# Designing a minibinder against a gammaproteobacterial structural protein

The target is a structural protein from Gammaproteobacteria, or possibly one domain of it.

Target sequence: MKPRGIRNHNPGNIEDVGTPWRGRLGNDGRFIIFDSPVNGIRAIARILTTYRSKYNLNTIEGIINRWAPPHENNTTAYIAHAEKALNTPRNMPLQESQHAELIKVIILHENGQQPYSDGVIHAGIAAA

Starting minibinder, 77 residues: MLTDKHVEELFRMKRKYVKKFAETLDLSLPKEYKKEFKEFLESLEKEKIDGEDAFPYVMDAISDFRRILEKKKKEQQ

Predicted structure:
Amino acid sequence: MKPRGIRNHNPGNIEDVGTPWRGRLGNDGRFIIFDSPVNGIRAIARILTTYRSKYNLNTIEGIINRWAPPHENNTTAYIAHAEKALNTPRNMPLQESQHAELIKVIILHENGQQPYSDGVIHAGIAAA
Amino acid sequence: MLTDKHVEELFRMKRKYVKKFAETLDLSLPKEYKKEFKEFLESLEKEKIDGEDAFPYVMDAISDFRRILEKKKKEQQ
């Protein structure tokens, strides 16, 4: 059986709190169902952009503490994984070009797998 | 208890998102905070927080209210 986020085309497992996301079809009781994985990934990219531009939140540690709070996740392990994947220290400001690799890390941690091609990942980012 | 800073940030958020969640929370708030909470919801209505950019602010507000509810539950045990 596919993970919930993959089934919903919502690989970030974004909660449905009434935000008018592009491509939102509905929800599964809590999490948004998107019309395509491109729009689901786009939503992740939009959140990262808002973190960067409005919260001045542009480090691995800052983003992941917000995305995956410690109570629900092993945030320490998540941060360490992102450091290795991006080859970037947890408190170093990220470039926007690094969002693609960070999104892959987020998808892997949220779903236990990252099944999307680079083309799909970049299409979501470009649509953001 | 919500701070002035949280209220100000929520003024920039889409109010129906926070209002829907906050209506669930209202059943658990002490009577003395219900007026402040209603005024908070009304002030959110006055702000035109728009679109997808409001999502992190709405989630912050929801997280704060979840923490308030958990604290009240423990105090009533």
């Amino acid at each position: 059986m596919k993970p919930r986020g993959i089934r919903n085309h919502n690989p970030g497992n974004i909660e449905d709190v009434g935000t008018p996301w592009r491509g939102r079809l509905g929800n599964d009781g809590r999490f948004i169902i998107f019309d395509s994985p491109v729009n689901g990934i786009r939503a992740i990219a939009r959140i990262l952009t808002t973190y960067r531009s409005k919260y001045n939140l542009n480090t691995i540690e800052g983003i992941i503490n917000r995305w995956a709070p410690p109570h629900e996740n092993n945030t320490t392990a998540y941060i360490a994984h992102a450091e290795k994947a991006l080859n970037t220290p947890r408190n170093m400001p990220l470039q926007e070009s690094q969002h693609a690799e960070l999104i892959k890390v987020i998808i892997l941690h949220e779903n236990g797998q990252q099944p999307y091609s680079d083309g799909v990942i970049h299409a979501g980012i470009a649509a953001a | 208890m919500l701070t002035d800073k949280h209220v100000e940030e929520l003024f920039r958020m889409k109010r129906k998102y926070v209002k829907k969640f906050a209506e669930t929370l209202d059943l658990s708030l002490p009577k003395e905070y219900k007026k402040e909470f209603k005024e908070f919801l009304e002030s959110l209505e006055k702000e035109k927080i728009d679109g997808e950019d409001a999502f992190p602010y709405v989630m912050d507000a929801i997280s704060d209210f979840r923490r308030i509810l958990e604290k009240k539950k423990k105090e009533q045990q």

The target's site combines helix residues (R42, R46, I47, T50, Y51, K54, Y55, R66, W67) with loop residues (I14, E15, V17 to R22, R30, P69, H71). All structures and binding changes here are computed, not measured in the lab. Each trial applies one or more swaps to the parent, the best binder design so far.

## Trial 1: E52Q and D60H

Introduced into the binder, E52Q and D60H give a lower predicted affinity. Both remove a negative charge from helix 3. Neither parent nor variant is placed reliably on the target, so contacts cannot explain the result. The parent stays.

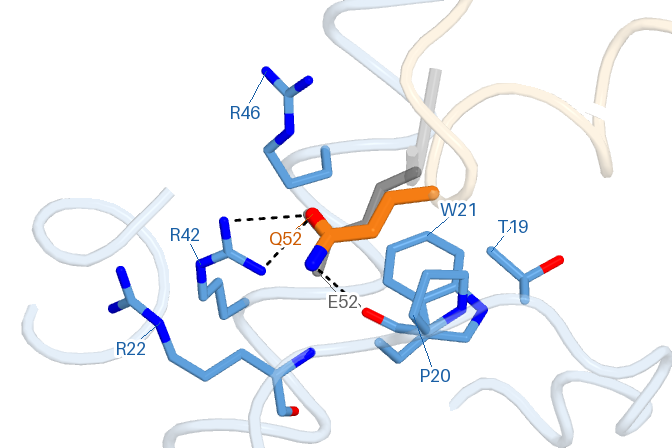
E52Q near target W21, R22, R42 and R46, with the old side chain gray, the new one orange and target residues blue. These views use one predicted model apiece and draw its polar contacts as dashes; the text follows the consensus of the predictions, so the two can differ.

## Trial 2: E52D and R66Y

Change: E52D with R66Y. Predicted effect on the binder's hold on the target: looser. One swap shortens an acid and the other replaces a positive charge with an aromatic ring. Again there is no dependable pose to interpret, and neither is kept.

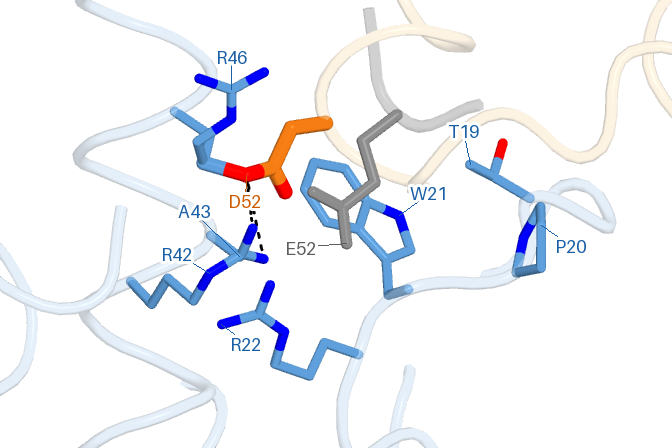
E52D near target W21, R22, R42, A43 and R46.

## Trial 3: S63Y

What S63Y produces is tighter predicted binding. The binder now has a well-defined pose, in which Y63 on helix 3 hydrogen-bonds to the backbone of target W67 and rests against target P69 and E72. Tyrosine keeps a hydroxyl but adds reach and a broad ring, which probably helps anchor the helix. S63Y is carried forward.

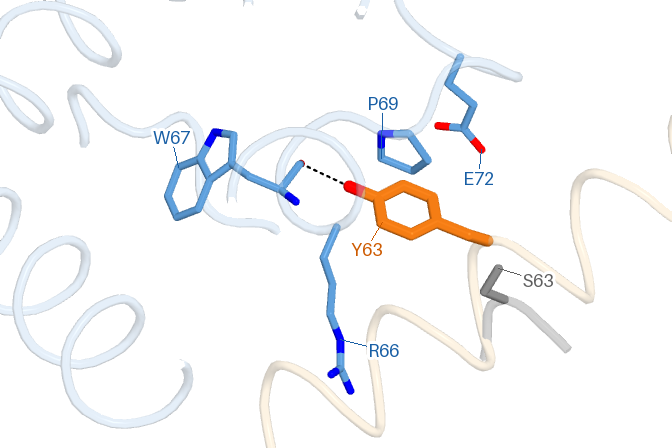
S63Y beside target R66, W67, P69 and E72.

## Trial 4: D53E, D60Y and R66K

Together, D53E, D60Y and R66K give a severely compromised predicted affinity. In the parent, all three helix 3 residues form salt bridges: D53 with target R46 and K54, D60 with target R66, and binder R66 with target E15 and E72. The variant has no reliable pose and is dropped. Disturbed charge pairing is a plausible cause, though no single swap can be blamed.

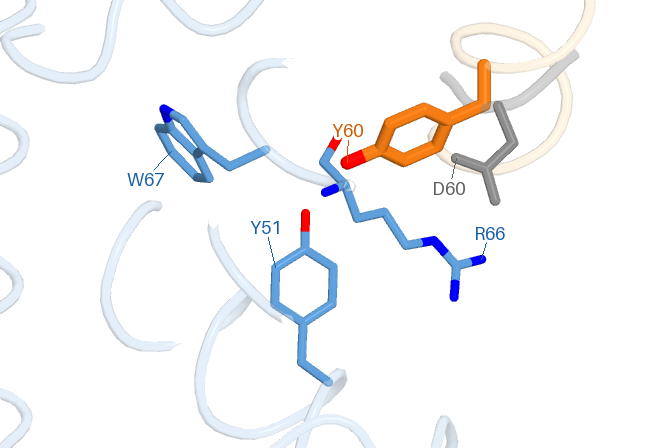
D60Y overlaid on the parent's pose, with target Y51, R66 and W67.

## Trial 5: M59Y

Change: M59Y. Expected effect on the binder's hold: looser. The parent's M59, on helix 3, lies against target E15, while the variant's placement is uncertain. A rigid ring may fit this spot less easily than flexible methionine. M59 stays.

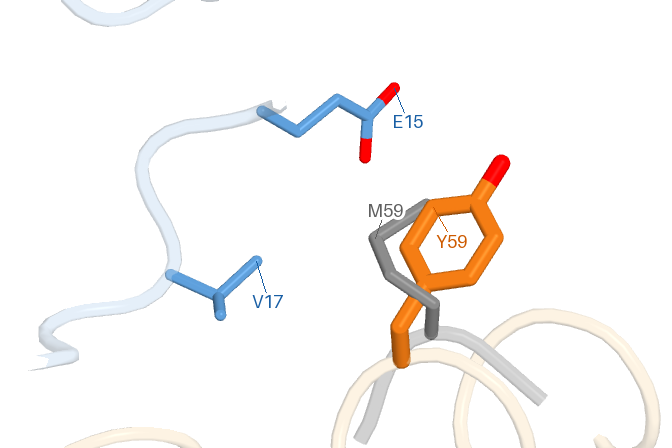
M59Y beside target E15 and V17.

## Trial 6: F55H

What F55H produces is weaker modelled binding. Binder F55, on helix 3, sits in a largely hydrophobic pocket of target I14, V17, T19, W21 and I47. With histidine, no clear pose emerges. The smaller, more polar ring may fill the pocket less well in this parent, which keeps F55.

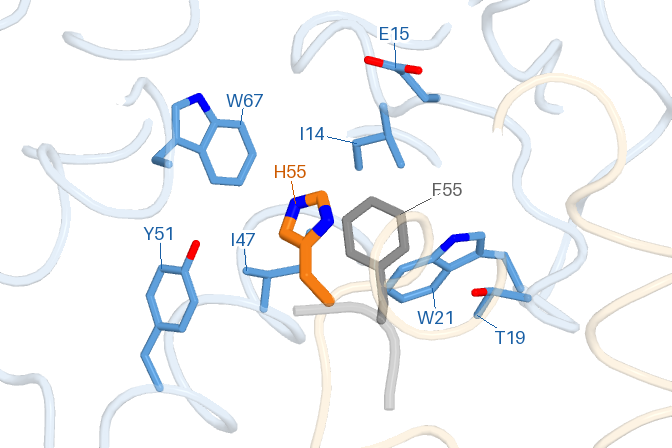
F55H overlaid on the parent's pose, with target I14, T19, W21 and I47.

## Trial 7: F55D, R67Y and E70W

Introduced together, F55D, R67Y and E70W give a much lower predicted affinity. In the parent, F55 occupies the pocket, while R67 and E70, further along helix 3, touch target H71, E70 with a hydrogen bond. The variant cannot be placed with confidence and is discarded. Burying an aspartate is probably costly, but its effect is not isolated.

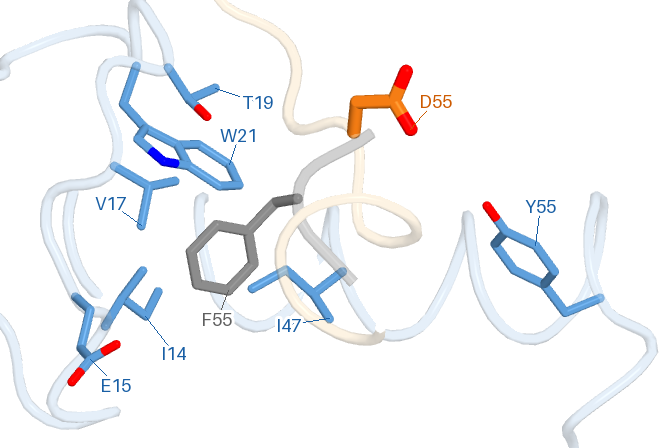
F55D among target I14, V17, T19, W21 and I47.

## Trial 8: R67S

Change: R67S. Predicted effect on the binder's hold: neither tighter nor looser. Serine touches target H71 as arginine does, and binder E70 loses its hydrogen bond to that histidine. Neither the long side chain nor that bond seems essential. The parent keeps R67.

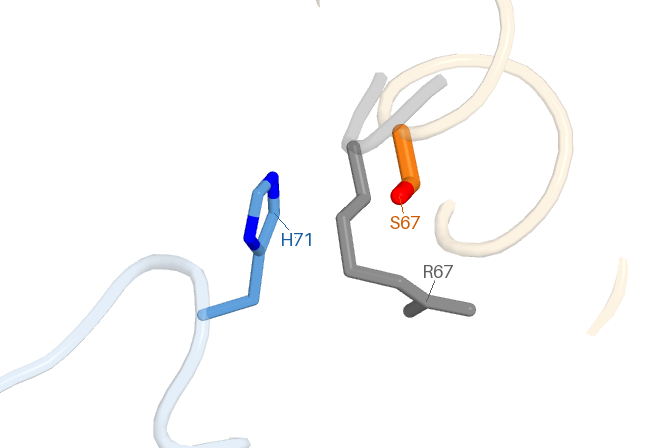
R67S beside target H71.

## Trial 9: D53F

D53F produces weaker predicted binding. Binder D53 forms salt bridges with target R46 and K54 and a hydrogen bond with target T50. Phenylalanine can make none of these, which may be why the variant lacks a settled pose. D53 stays.

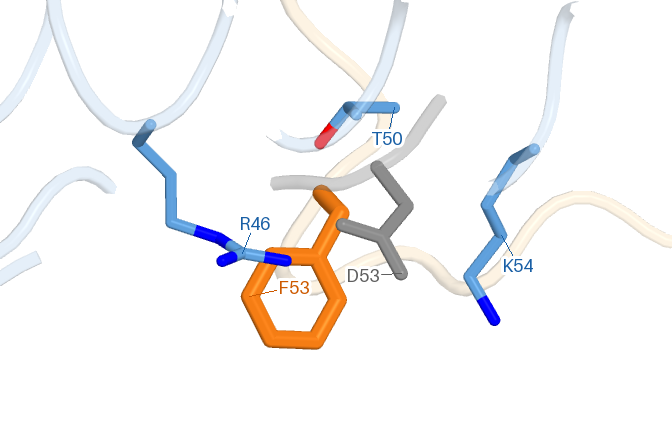
D53F overlaid on the parent's pose, with target R46, T50 and K54.

## Trial 10: P56M

Introduced into the binder, P56M gives a sharply reduced computed affinity. The parent's P56, on helix 3, nestles against target T50, Y51 and Y55, whereas the variant has no trustworthy placement. Methionine may be too long for this close approach, or proline may help shape the backbone. P56 stays.

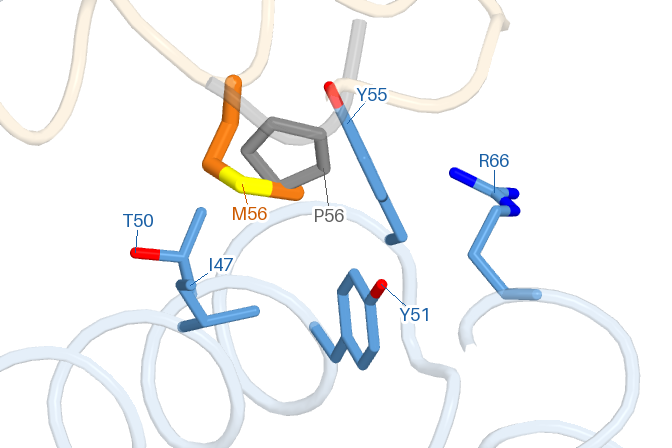
P56M near target I47, T50, Y51, Y55 and R66.

## Trial 11: V18S and R67H

Change: V18S with R67H. Predicted effect on the binder's hold: much tighter. Binder position 18, on helix 1, has no consistent target contact before or after, and position 67 touches target H71 either way. Elsewhere, binder L41 gains contact with target P20, and binder E70 loses its hydrogen bond to target H71. These small shifts do not explain so large a gain. Both swaps are carried forward.

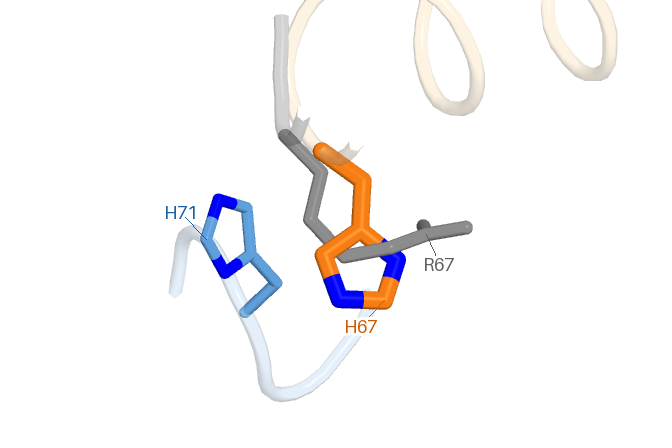
R67H beside target H71.

## Trial 12: E52F, F55I and M59N

What E52F, F55I and M59N produce is far weaker modelled binding. The parent's E52 forms salt bridges with target R42 and R46 and hydrogen-bonds to the backbone of target R22. Its F55 fills the pocket, and its M59 lies on target E15 and V17. The variant has no dependable pose and is dropped. Losing the acid, the ring or the methionine could each contribute.

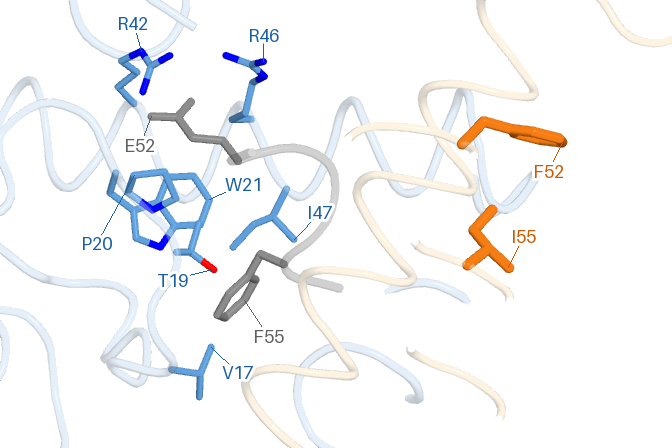
E52F and F55I overlaid on the parent's pose, with target V17, W21, R42, R46 and I47.

## Trial 13: F55H, V58I and H67R

Introduced together, F55H, V58I and H67R give an improved predicted affinity. Binder H55 gives up contact with target V17 and I47 but hydrogen-bonds to target T19 and W21. Binder I58 touches target V17 as valine does, and the restored R67 no longer holds a steady contact. Hydrogen bonds from the binder's Y57 backbone to target Y55, and from binder Y63 to the target's W67 backbone, disappear.

F55H alone is unfavorable in trial 6, so its effect may depend on the surrounding sequence, and no one swap can take the credit. All three are carried forward.

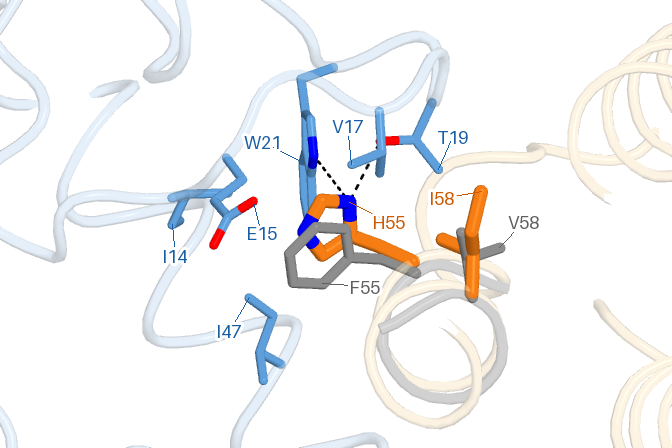
F55H and V58I among target I14, V17, T19, W21 and I47.

## Trial 14: Y57N

Change: Y57N. Expected effect on the binder's hold: much looser. Binder Y57, on helix 3, leans against target Y55, and with asparagine the pose becomes uncertain. The large ring probably supports the interface, the binder's own fold, or both. Y57 stays.

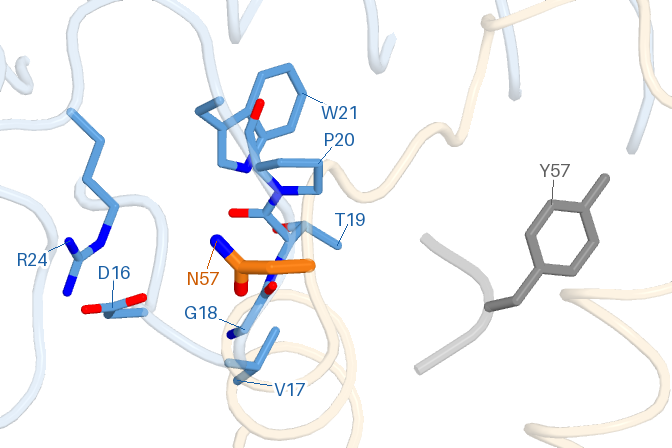
Y57N overlaid on the parent's pose, with target V17, T19, P20 and W21.

## Trial 15: H55Y

What H55Y produces is tighter predicted binding. Binder Y55 keeps contact with target I14, T19 and W21, regains V17 and I47, and trades histidine's hydrogen bonds for one to the backbone of target E15. Binder L41 also meets target T19. Tyrosine seems to combine phenylalanine's pocket filling with a polar anchor. H55Y is carried forward.

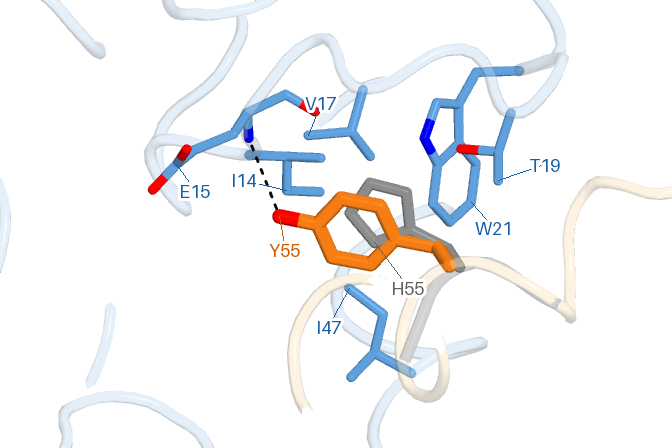
H55Y among target I14, E15, V17, T19, W21 and I47.

## Trial 16: K38L and Y55H

Introduced into the binder, K38L and Y55H give a greatly compromised predicted affinity. The parent's K38, on helix 2, has no lasting target contact, while its Y55 fills the pocket and bonds to the target's E15 backbone. The variant has no reliable pose. Undoing the previous swap probably contributes, but K38L may also matter. Neither is kept.

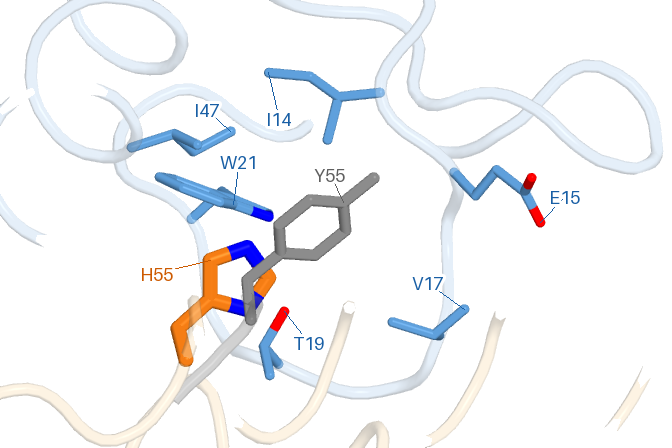
Y55H overlaid on the parent's pose, with target I14, E15, V17, W21 and I47.

## The design with V18S, F55Y, V58I and S63Y

The best design overall comes from trial 15. Its interface is modelled with confidence, and its predicted binding is far better than the starting design's.

Final sequence: MLTDKHVEELFRMKRKYSKKFAETLDLSLPKEYKKEFKEFLESLEKEKIDGEDAYPYIMDAIYDFRRILEKKKKEQQ

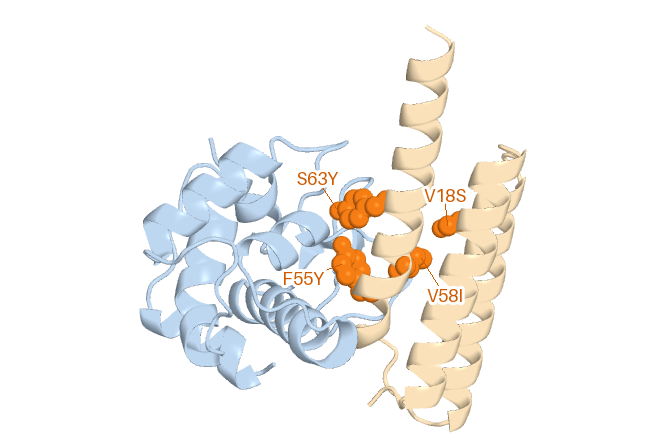
The whole final complex, with the target pale blue, the binder pale orange and the side chains from V18S, F55Y, V58I and S63Y as orange spheres.

## What this target wants from a binder

The predictions favor an interface carried by binder helix 3, with tyrosines at positions 55 and 63. The first fills the target pocket around I14, W21 and I47, and the second rests on target P69. Between them, the favored binder residues are a compact P56 and an aromatic Y57 against target T50 and Y55, and nonpolar I58, M59 and I62 over target V17.

Complementary charges surround this core. Binder E52 pairs with target R42 and R46, binder D53 with target R46, binder D60 with target R66, and binder R66 with target E15. Of these, only D53 is tested alone. Binder position 67 appears tolerant, and S18 arrives with a large gain that contacts leave unexplained.

The predictions argue against trading the acid at binder position 53 for a hydrophobic ring, or placing a long side chain at 56, a small polar one at 57 or a bulky ring at 59. At 55, histidine is less favorable than tyrosine, and both variants without an aromatic ring there fare badly, though each carries other swaps too.